Mutations in a nanobody designed against RelE

The starting design is a nanobody (VHH) modelled with all three CDR loops against the translation repressor RelE from Gallibacterium anatis.

Target sequence: MAKFNLNAKNSFKRDAKKNLDLFFTAEWLEVINCLVNRISMPDKYCDHQLKGKLKVFRKCHVRPDLLLVYSVNEKLKQIELIRLASHSDLF

Starting design: QVQLQESGGGLVQPGGSLRLSCAASGDTSRILKVGWYRQSPGKQRELVATILYDGTTNHVYSVKGRFTISRENAKNAWYLQMNSLKPEDTGVYYCHANALFTGDSWGQGTQVTVSS

This is the structural model for those sequences.
Amino acid sequence: MAKFNLNAKNSFKRDAKKNLDLFFTAEWLEVINCLVNRISMPDKYCDHQLKGKLKVFRKCHVRPDLLLVYSVNEKLKQIELIRLASHSDLF
Amino acid sequence: QVQLQESGGGLVQPGGSLRLSCAASGDTSRILKVGWYRQSPGKQRELVATILYDGTTNHVYSVKGRFTISRENAKNAWYLQMNSLKPEDTGVYYCHANALFTGDSWGQGTQVTVSS
């Protein structure tokens, strides 16, 4: 069974410092479990591709007001964690 | 990093127009959102307008119909066209960008003064 590794970009690390409590929640663990095992997320996380030239990136709602932006490298079996911020901060 | 430089501010009479420009340099390929903010003396910096990477724009109510944010497709430049200017539009206007990998960047600001 092939599992993907997580790779946190510096941008994610900066955002994560403002959201440390998230990483001890069931919601975070569920999202990460889906990502590393390449399982579809439950609908409540609203996992979607970004548009246009950014379509290699995806976003999901780890909380209603908190987005995870990530990408998947299938060749390297890596999940790239990029941003963790509110919708209004990003969009 | 994204670096931003504003230009186009100045002194203008009520009812006049100005066009502000924001030039971006550095890693500009992953900009998610550009916004214009303004700060009047003694007040907090406030949002004026945003434009997303997909072209979607938003303007606050106080400037809707008078100001238009836009992007130069072939350049890393954004504009705020300001028409029908009022004294309450006076302030320092800042360009802001949020980029996917580098986060928030701010310009130094350009002064807009609307006075008789």

Numbering runs sequentially along each chain, not by an antibody scheme, and residues belong to the binder unless labelled as the target's. In CDR3, L100 and F101 cover a hydrophobic patch around target F57 and I82, while N98 and the A99 backbone hydrogen-bond to target R83. CDR1 and CDR2 gather around the target's last residues, L90 and F91, and CDR2 also meets the target loop carrying K51 and L54. All structures and binding effects here are computed, and none is measured.

Each mutant is built on and compared with the reference, meaning the best design so far.

1. R30Y and K33L change CDR1, where R30 rests on target F57, and K33 lies against target F91 and hydrogen-bonds to the backbone of target S88 and F91. The pair is predicted to be strongly deleterious and is dropped. The mutant has no reliable pose from which to read contacts. Leucine cannot make the lysine's hydrogen bonds, a plausible cause, although R30Y may contribute.

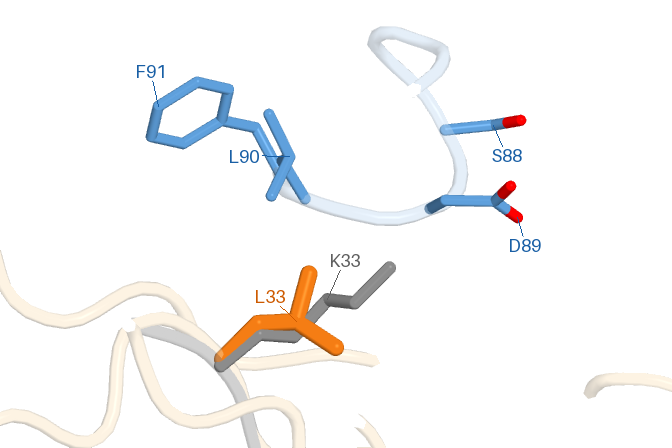
K33L near target S88, D89, L90 and F91, with the old side chain gray, the new one orange and target residues blue. Each close-up shows one of several predicted models, with close polar atoms joined by dashes; the text counts only contacts that most of the models share.

2. L100D replaces the CDR3 leucine that touches target F57, V69 and I82. It is predicted to destabilize the complex, so leucine stays. Aspartate retains only target F57 and the nanobody shifts, gaining contacts with target L50 and L54 but losing others, including the salt bridge from D54 to target K51. A charge is probably costly to bury in this nonpolar patch.

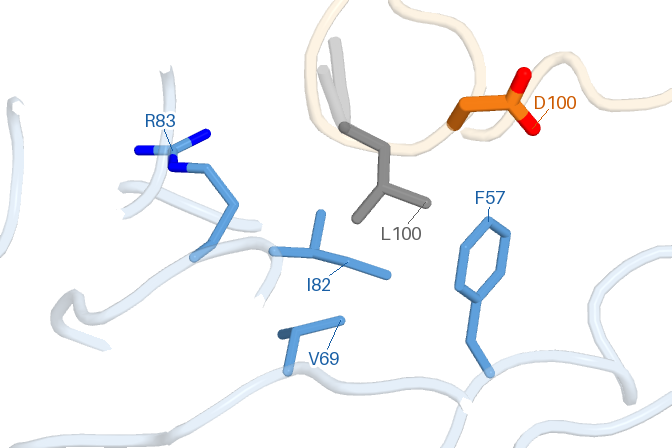
L100D beside target F57, V69, I82 and R83.

3. N98V and F101Y alter CDR3. N98 hydrogen-bonds to target R83 and the backbone of target D89, while F101 contacts target K9, F57 and I82 and bonds through its backbone to target R14. The mutant is predicted to be beneficial and becomes the reference. V98 trades the polar bonds for packing against target L90, Y101 keeps the phenylalanine's contacts, and L100 leaves target V69. Added hydrophobic burial may explain the gain, but the two mutations' effects cannot be separated.

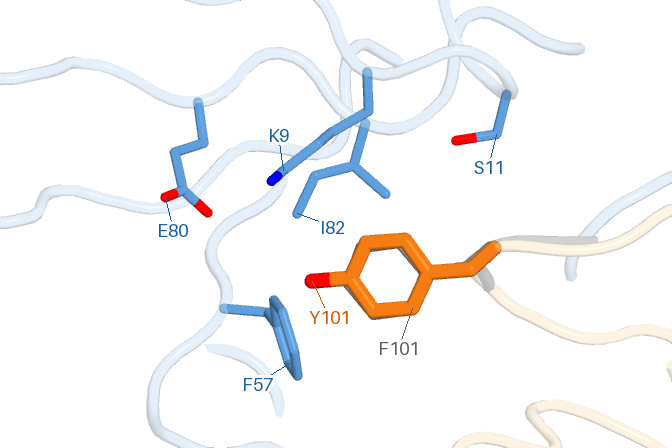
F101Y among target K9, S11, F57, E80 and I82.

4. D54Y replaces the CDR2 aspartate that forms a salt bridge with target K51. The mutation is predicted to be neutral and is not kept. Tyrosine lies against the same lysine, while Y53 loses touch with target F91. The new packing may roughly offset what is lost.

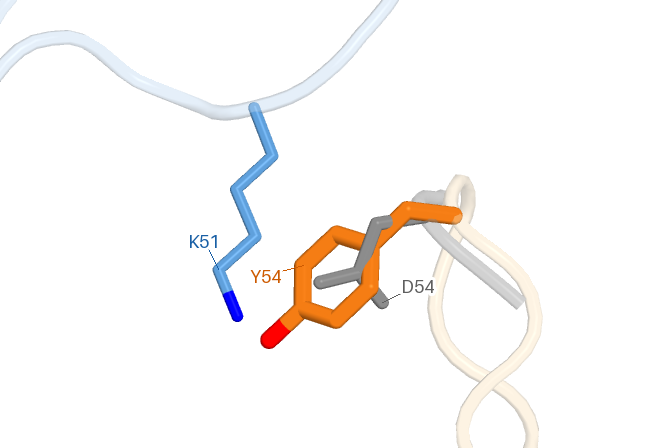
D54Y next to target K51.

5. L52M changes a CDR2 residue touching target F91, and Y101F removes the hydroxyl from the ring against target K9, F57 and I82. Together they are predicted to be deleterious, leaving the reference unchanged. Both side chains keep their partners and L100 regains target V69, but the backbone bond from position 101 to target R14 disappears. That loss or methionine's greater flexibility could be responsible.

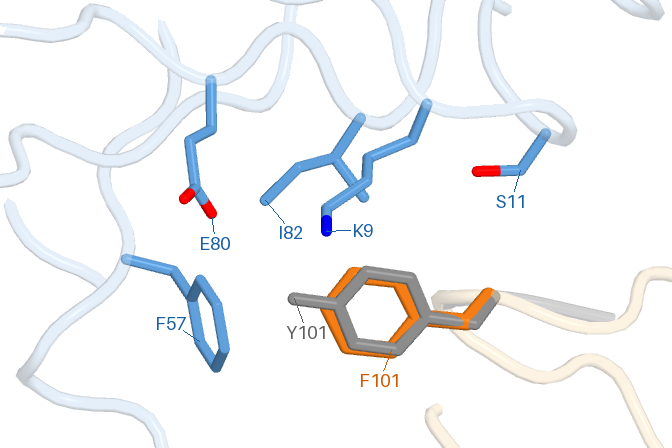
Y101F with target K9, S11, F57, E80 and I82.

6. R30H exchanges the CDR1 arginine lying on target F57 for histidine. This is predicted to stabilize the complex and is carried forward. H30 touches the same residue, so the contacts alone do not explain the gain. A compact ring may suit the phenylalanine better than a long, charged chain does.

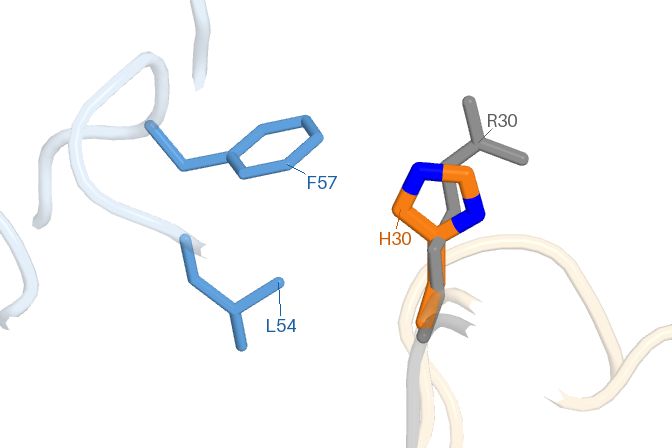
R30H near target L54 and F57.

7. L52K and V98N put polar side chains where L52 meets target F91 and V98 meets target L90. They are predicted to destabilize the complex severely, and neither is kept. K52 still touches target F91. N98 recovers its hydrogen bond to target R83 but gives up target L90, and the L100 backbone loses a bond to target S11. The target's hydrophobic tail probably prefers nonpolar neighbours, though each mutation's share is unknown.

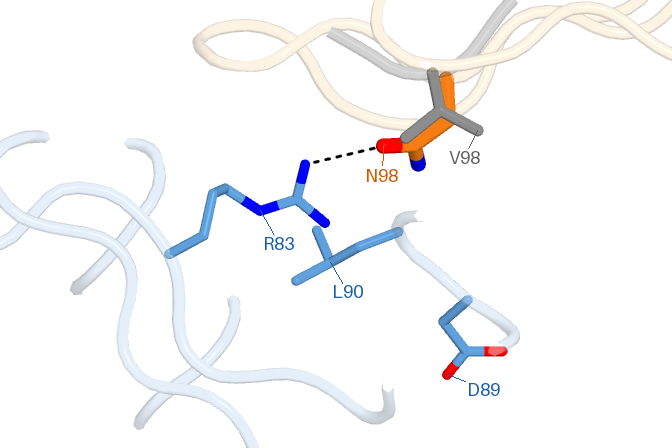
V98N beside target R83, D89 and L90.

8. Y53S shrinks the CDR2 tyrosine that contacts target K51, L54 and F91 and hydrogen-bonds to the backbone of that lysine. The predicted effect is deleterious, so Y53 remains. Serine only grazes target L54 and appears too short to span the gap between the target's loop and its tail.

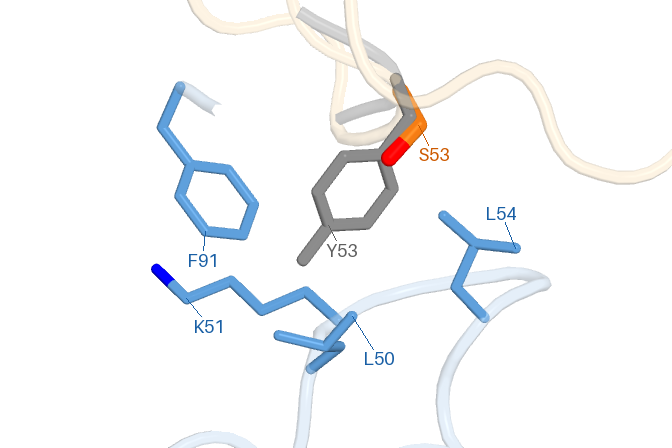
Y53S with target L50, K51, L54 and F91.

9. S29H changes a CDR1 residue at the edge of target L54, and Y101S removes the ring lying against target K9, F57 and I82. This mutant is predicted to be strongly deleterious and is discarded. H29 stays peripheral and H30 gains contact with target L54, while S101 offers only a backbone bond to target R14. Lost aromatic packing is the likelier cause, although it is not tested alone.

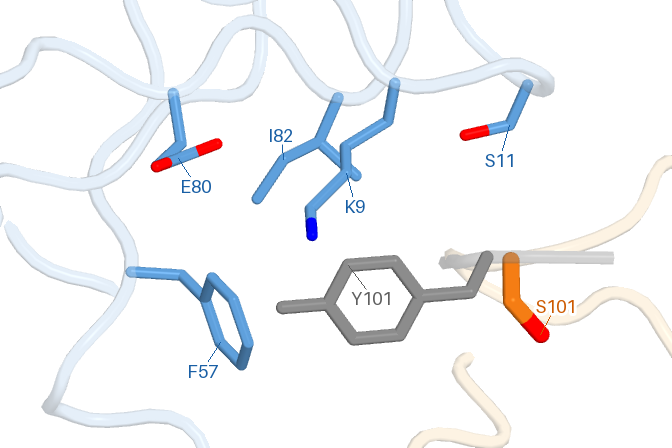
Y101S among target K9, S11, F57, E80 and I82.

10. A99Q and L100Y enlarge adjacent CDR3 residues. Their backbones bond to target R83 and S11 respectively, and the leucine sits against target F57, V69 and I82. The combination is predicted to destabilize the complex greatly, and the reference stands. Modelling finds no dependable binding arrangement. One or both side chains may be too bulky where the loop runs so close to the target.

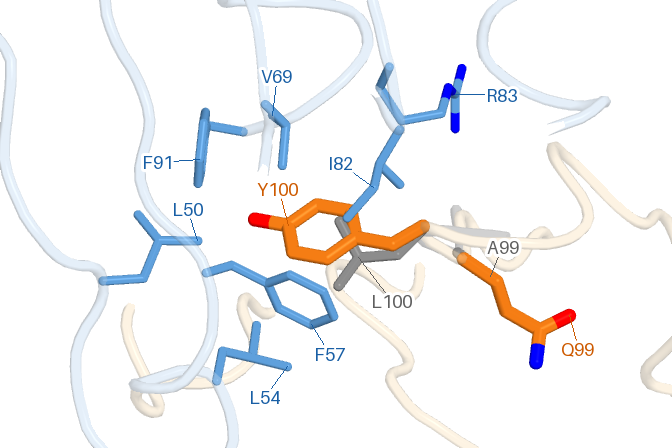
A99Q and L100Y near target F57, V69, I82 and R83.

11. T56I alters a CDR2 threonine that has no persistent contact with the target. It is predicted to be neutral, and threonine is retained. Isoleucine finds no lasting partner either, presumably because the position lies outside the interface.

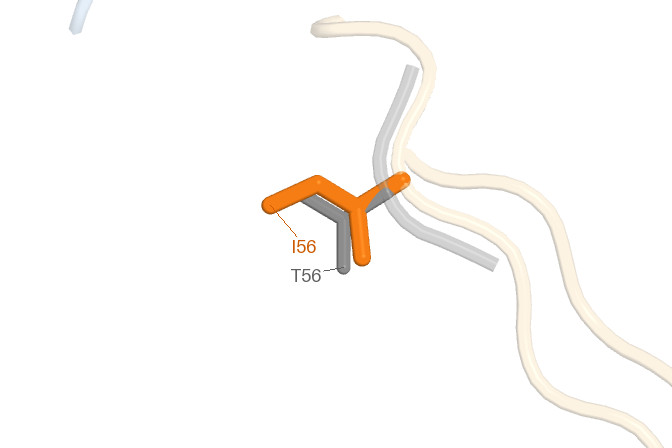
T56I, with no target residue close enough to be drawn.

12. L100Q places an uncharged amide at the position that covers target F57, V69 and I82. The mutation is predicted to be strongly deleterious and is rejected. The nanobody can no longer be placed with confidence. Taken with L100D, this suggests that the patch disfavors polar groups whether or not they are charged.

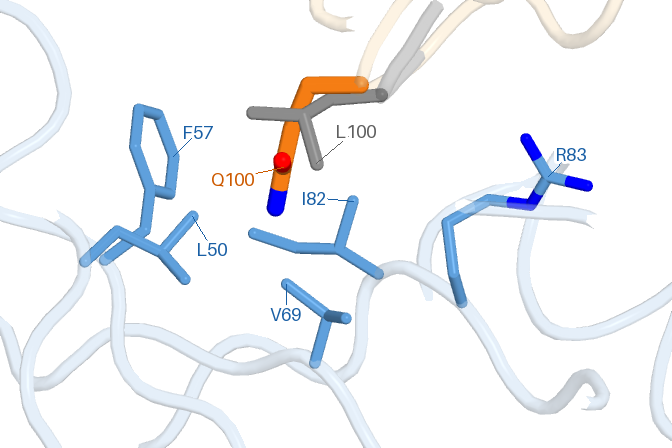
L100Q laid onto the earlier design's pose, with target L50, F57, V69, I82 and R83.

13. S29D and T102A change the rim, where S29 brushes target L54 and T102, in CDR3, brushes target R14 and R83. The pair is predicted to be beneficial, and both enter the reference. The new residues remain marginal contacts, but L100 now reaches target L54. Aspartate might complement this basic surface at a distance, or alanine might let CDR3 settle differently. The contacts do not decide between these explanations.

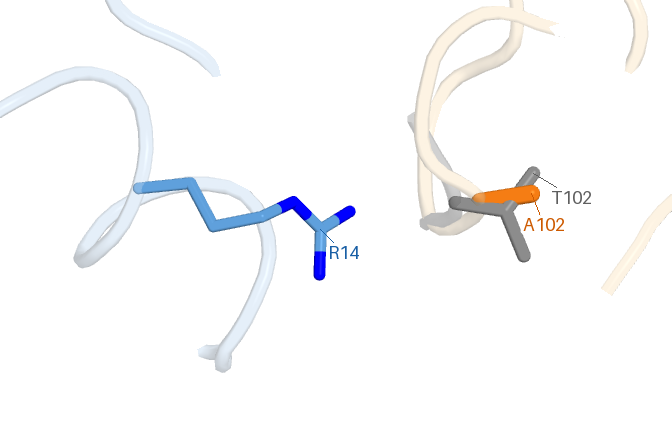
T102A beside target R14.

14. L100I substitutes an isomer for the leucine, which now contacts target L54, F57 and I82 and bonds through its backbone to target S11. A large destabilization of the complex is predicted, so L100 stays. Isoleucine touches only target F57 and V69, and the backbone bond is gone. Branching closer to the main chain probably spoils the fit, implying that shape matters here as well as hydrophobicity.

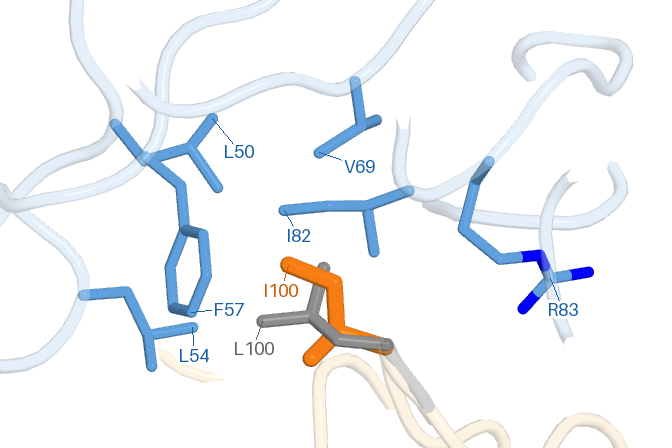
L100I among target L50, L54, F57, V69, I82 and R83.

15. V98E introduces an acid in place of the valine against target L90. It is predicted to be deleterious and is not adopted. Glutamate keeps that contact and forms a salt bridge with target R83. L100 also gains a backbone bond to that arginine but parts from target S11 and L54. The ion pair apparently fails to repay the cost of desolvating the charge and disturbing the loop.

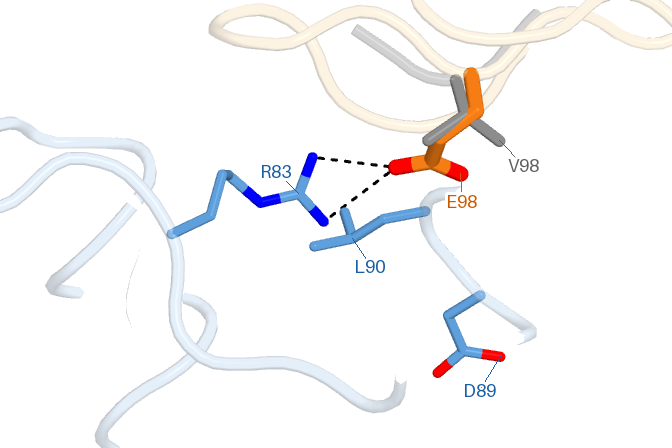
V98E with target R83, D89 and L90.

16. H30Y enlarges the ring on target F57, while Y53L replaces the tyrosine spanning target K51, L54 and F91. The two are predicted to destabilize the complex and are set aside. Y30 and L32 gain contact with target L54, but L100 loses both it and its bond to target S11. L53 touches target K53 and L54, without the hydrogen bond to target K51 or the packing on target F91. Losing Y53 is a plausible cause, given Y53S, though H30Y may also matter.

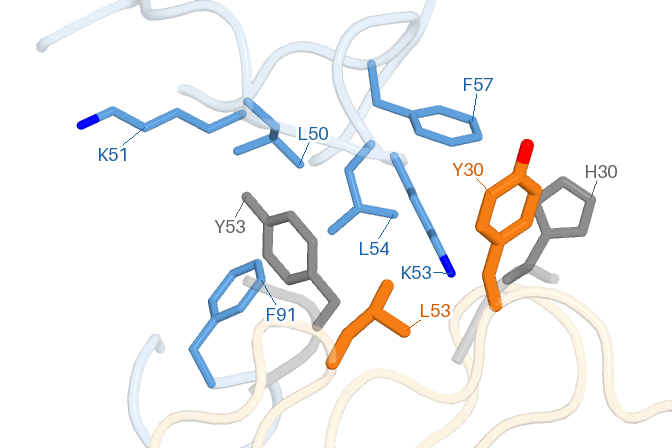
H30Y and Y53L near target K51, K53, L54, F57 and F91.

17. A102V and G103N add bulk to CDR3, where both old residues skim target R14 and A102 also skims target R83. The mutant is predicted to be deleterious, and the reference holds. V102 makes only faint contacts, N103 packs against target R14 and hydrogen-bonds to it, and L100 loses target L54. Crowding, or the loss of glycine's flexibility, may move the loop from its preferred position.

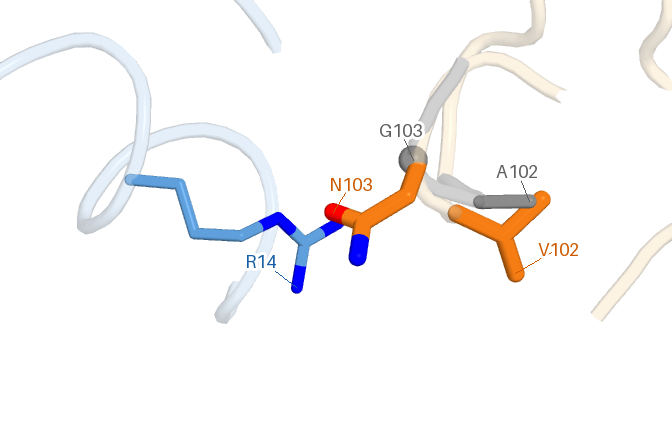
A102V and G103N next to target R14.

The best design overall is mutant 13, which carries S29D, R30H, N98V, F101Y and T102A. Its interface is modelled with confidence, and its complex is predicted to be far more stable than that of the starting design.

Final design: QVQLQESGGGLVQPGGSLRLSCAASGDTDHILKVGWYRQSPGKQRELVATILYDGTTNHVYSVKGRFTISRENAKNAWYLQMNSLKPEDTGVYYCHAVALYAGDSWGQGTQVTVSS

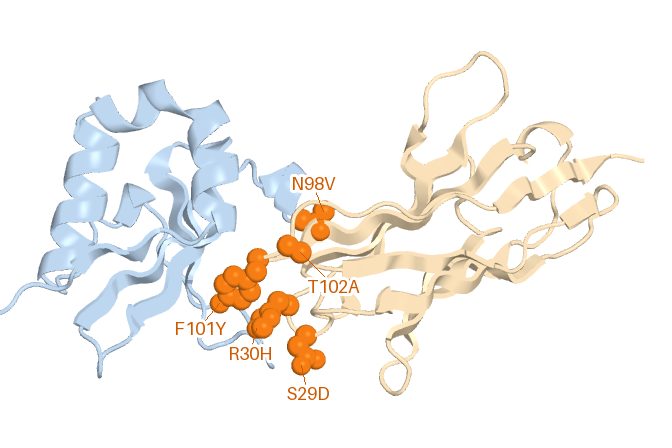
The final complex, with the target pale blue, the binder pale orange and side chains that differ from the start as orange spheres.

Against RelE, the predictions favor a CDR3 that closely fits the hydrophobic patch around target F57 and I82. Position 100 calls for leucine, since even isoleucine fares badly, and position 101 appears to want an aromatic ring, with tyrosine in the best design. Valine at 98 suits target L90, while small residues at 99, 102 and 103 seem to help the loop lie close, with backbone bonds to target S11, R14 and R83.

Around target F91, the favored arrangement has K33 hydrogen-bonding to the target backbone, a nonpolar L52, and Y53 reaching across to target K51 and L54. Histidine is preferred to arginine at 30, whereas 54 accepts aspartate or tyrosine and 56 accepts threonine or isoleucine. The predictions argue against polar side chains at 98 and 100, against removing the rings at 53 and 101, and against adding a salt bridge or hydrogen bond at the expense of the packing around L100.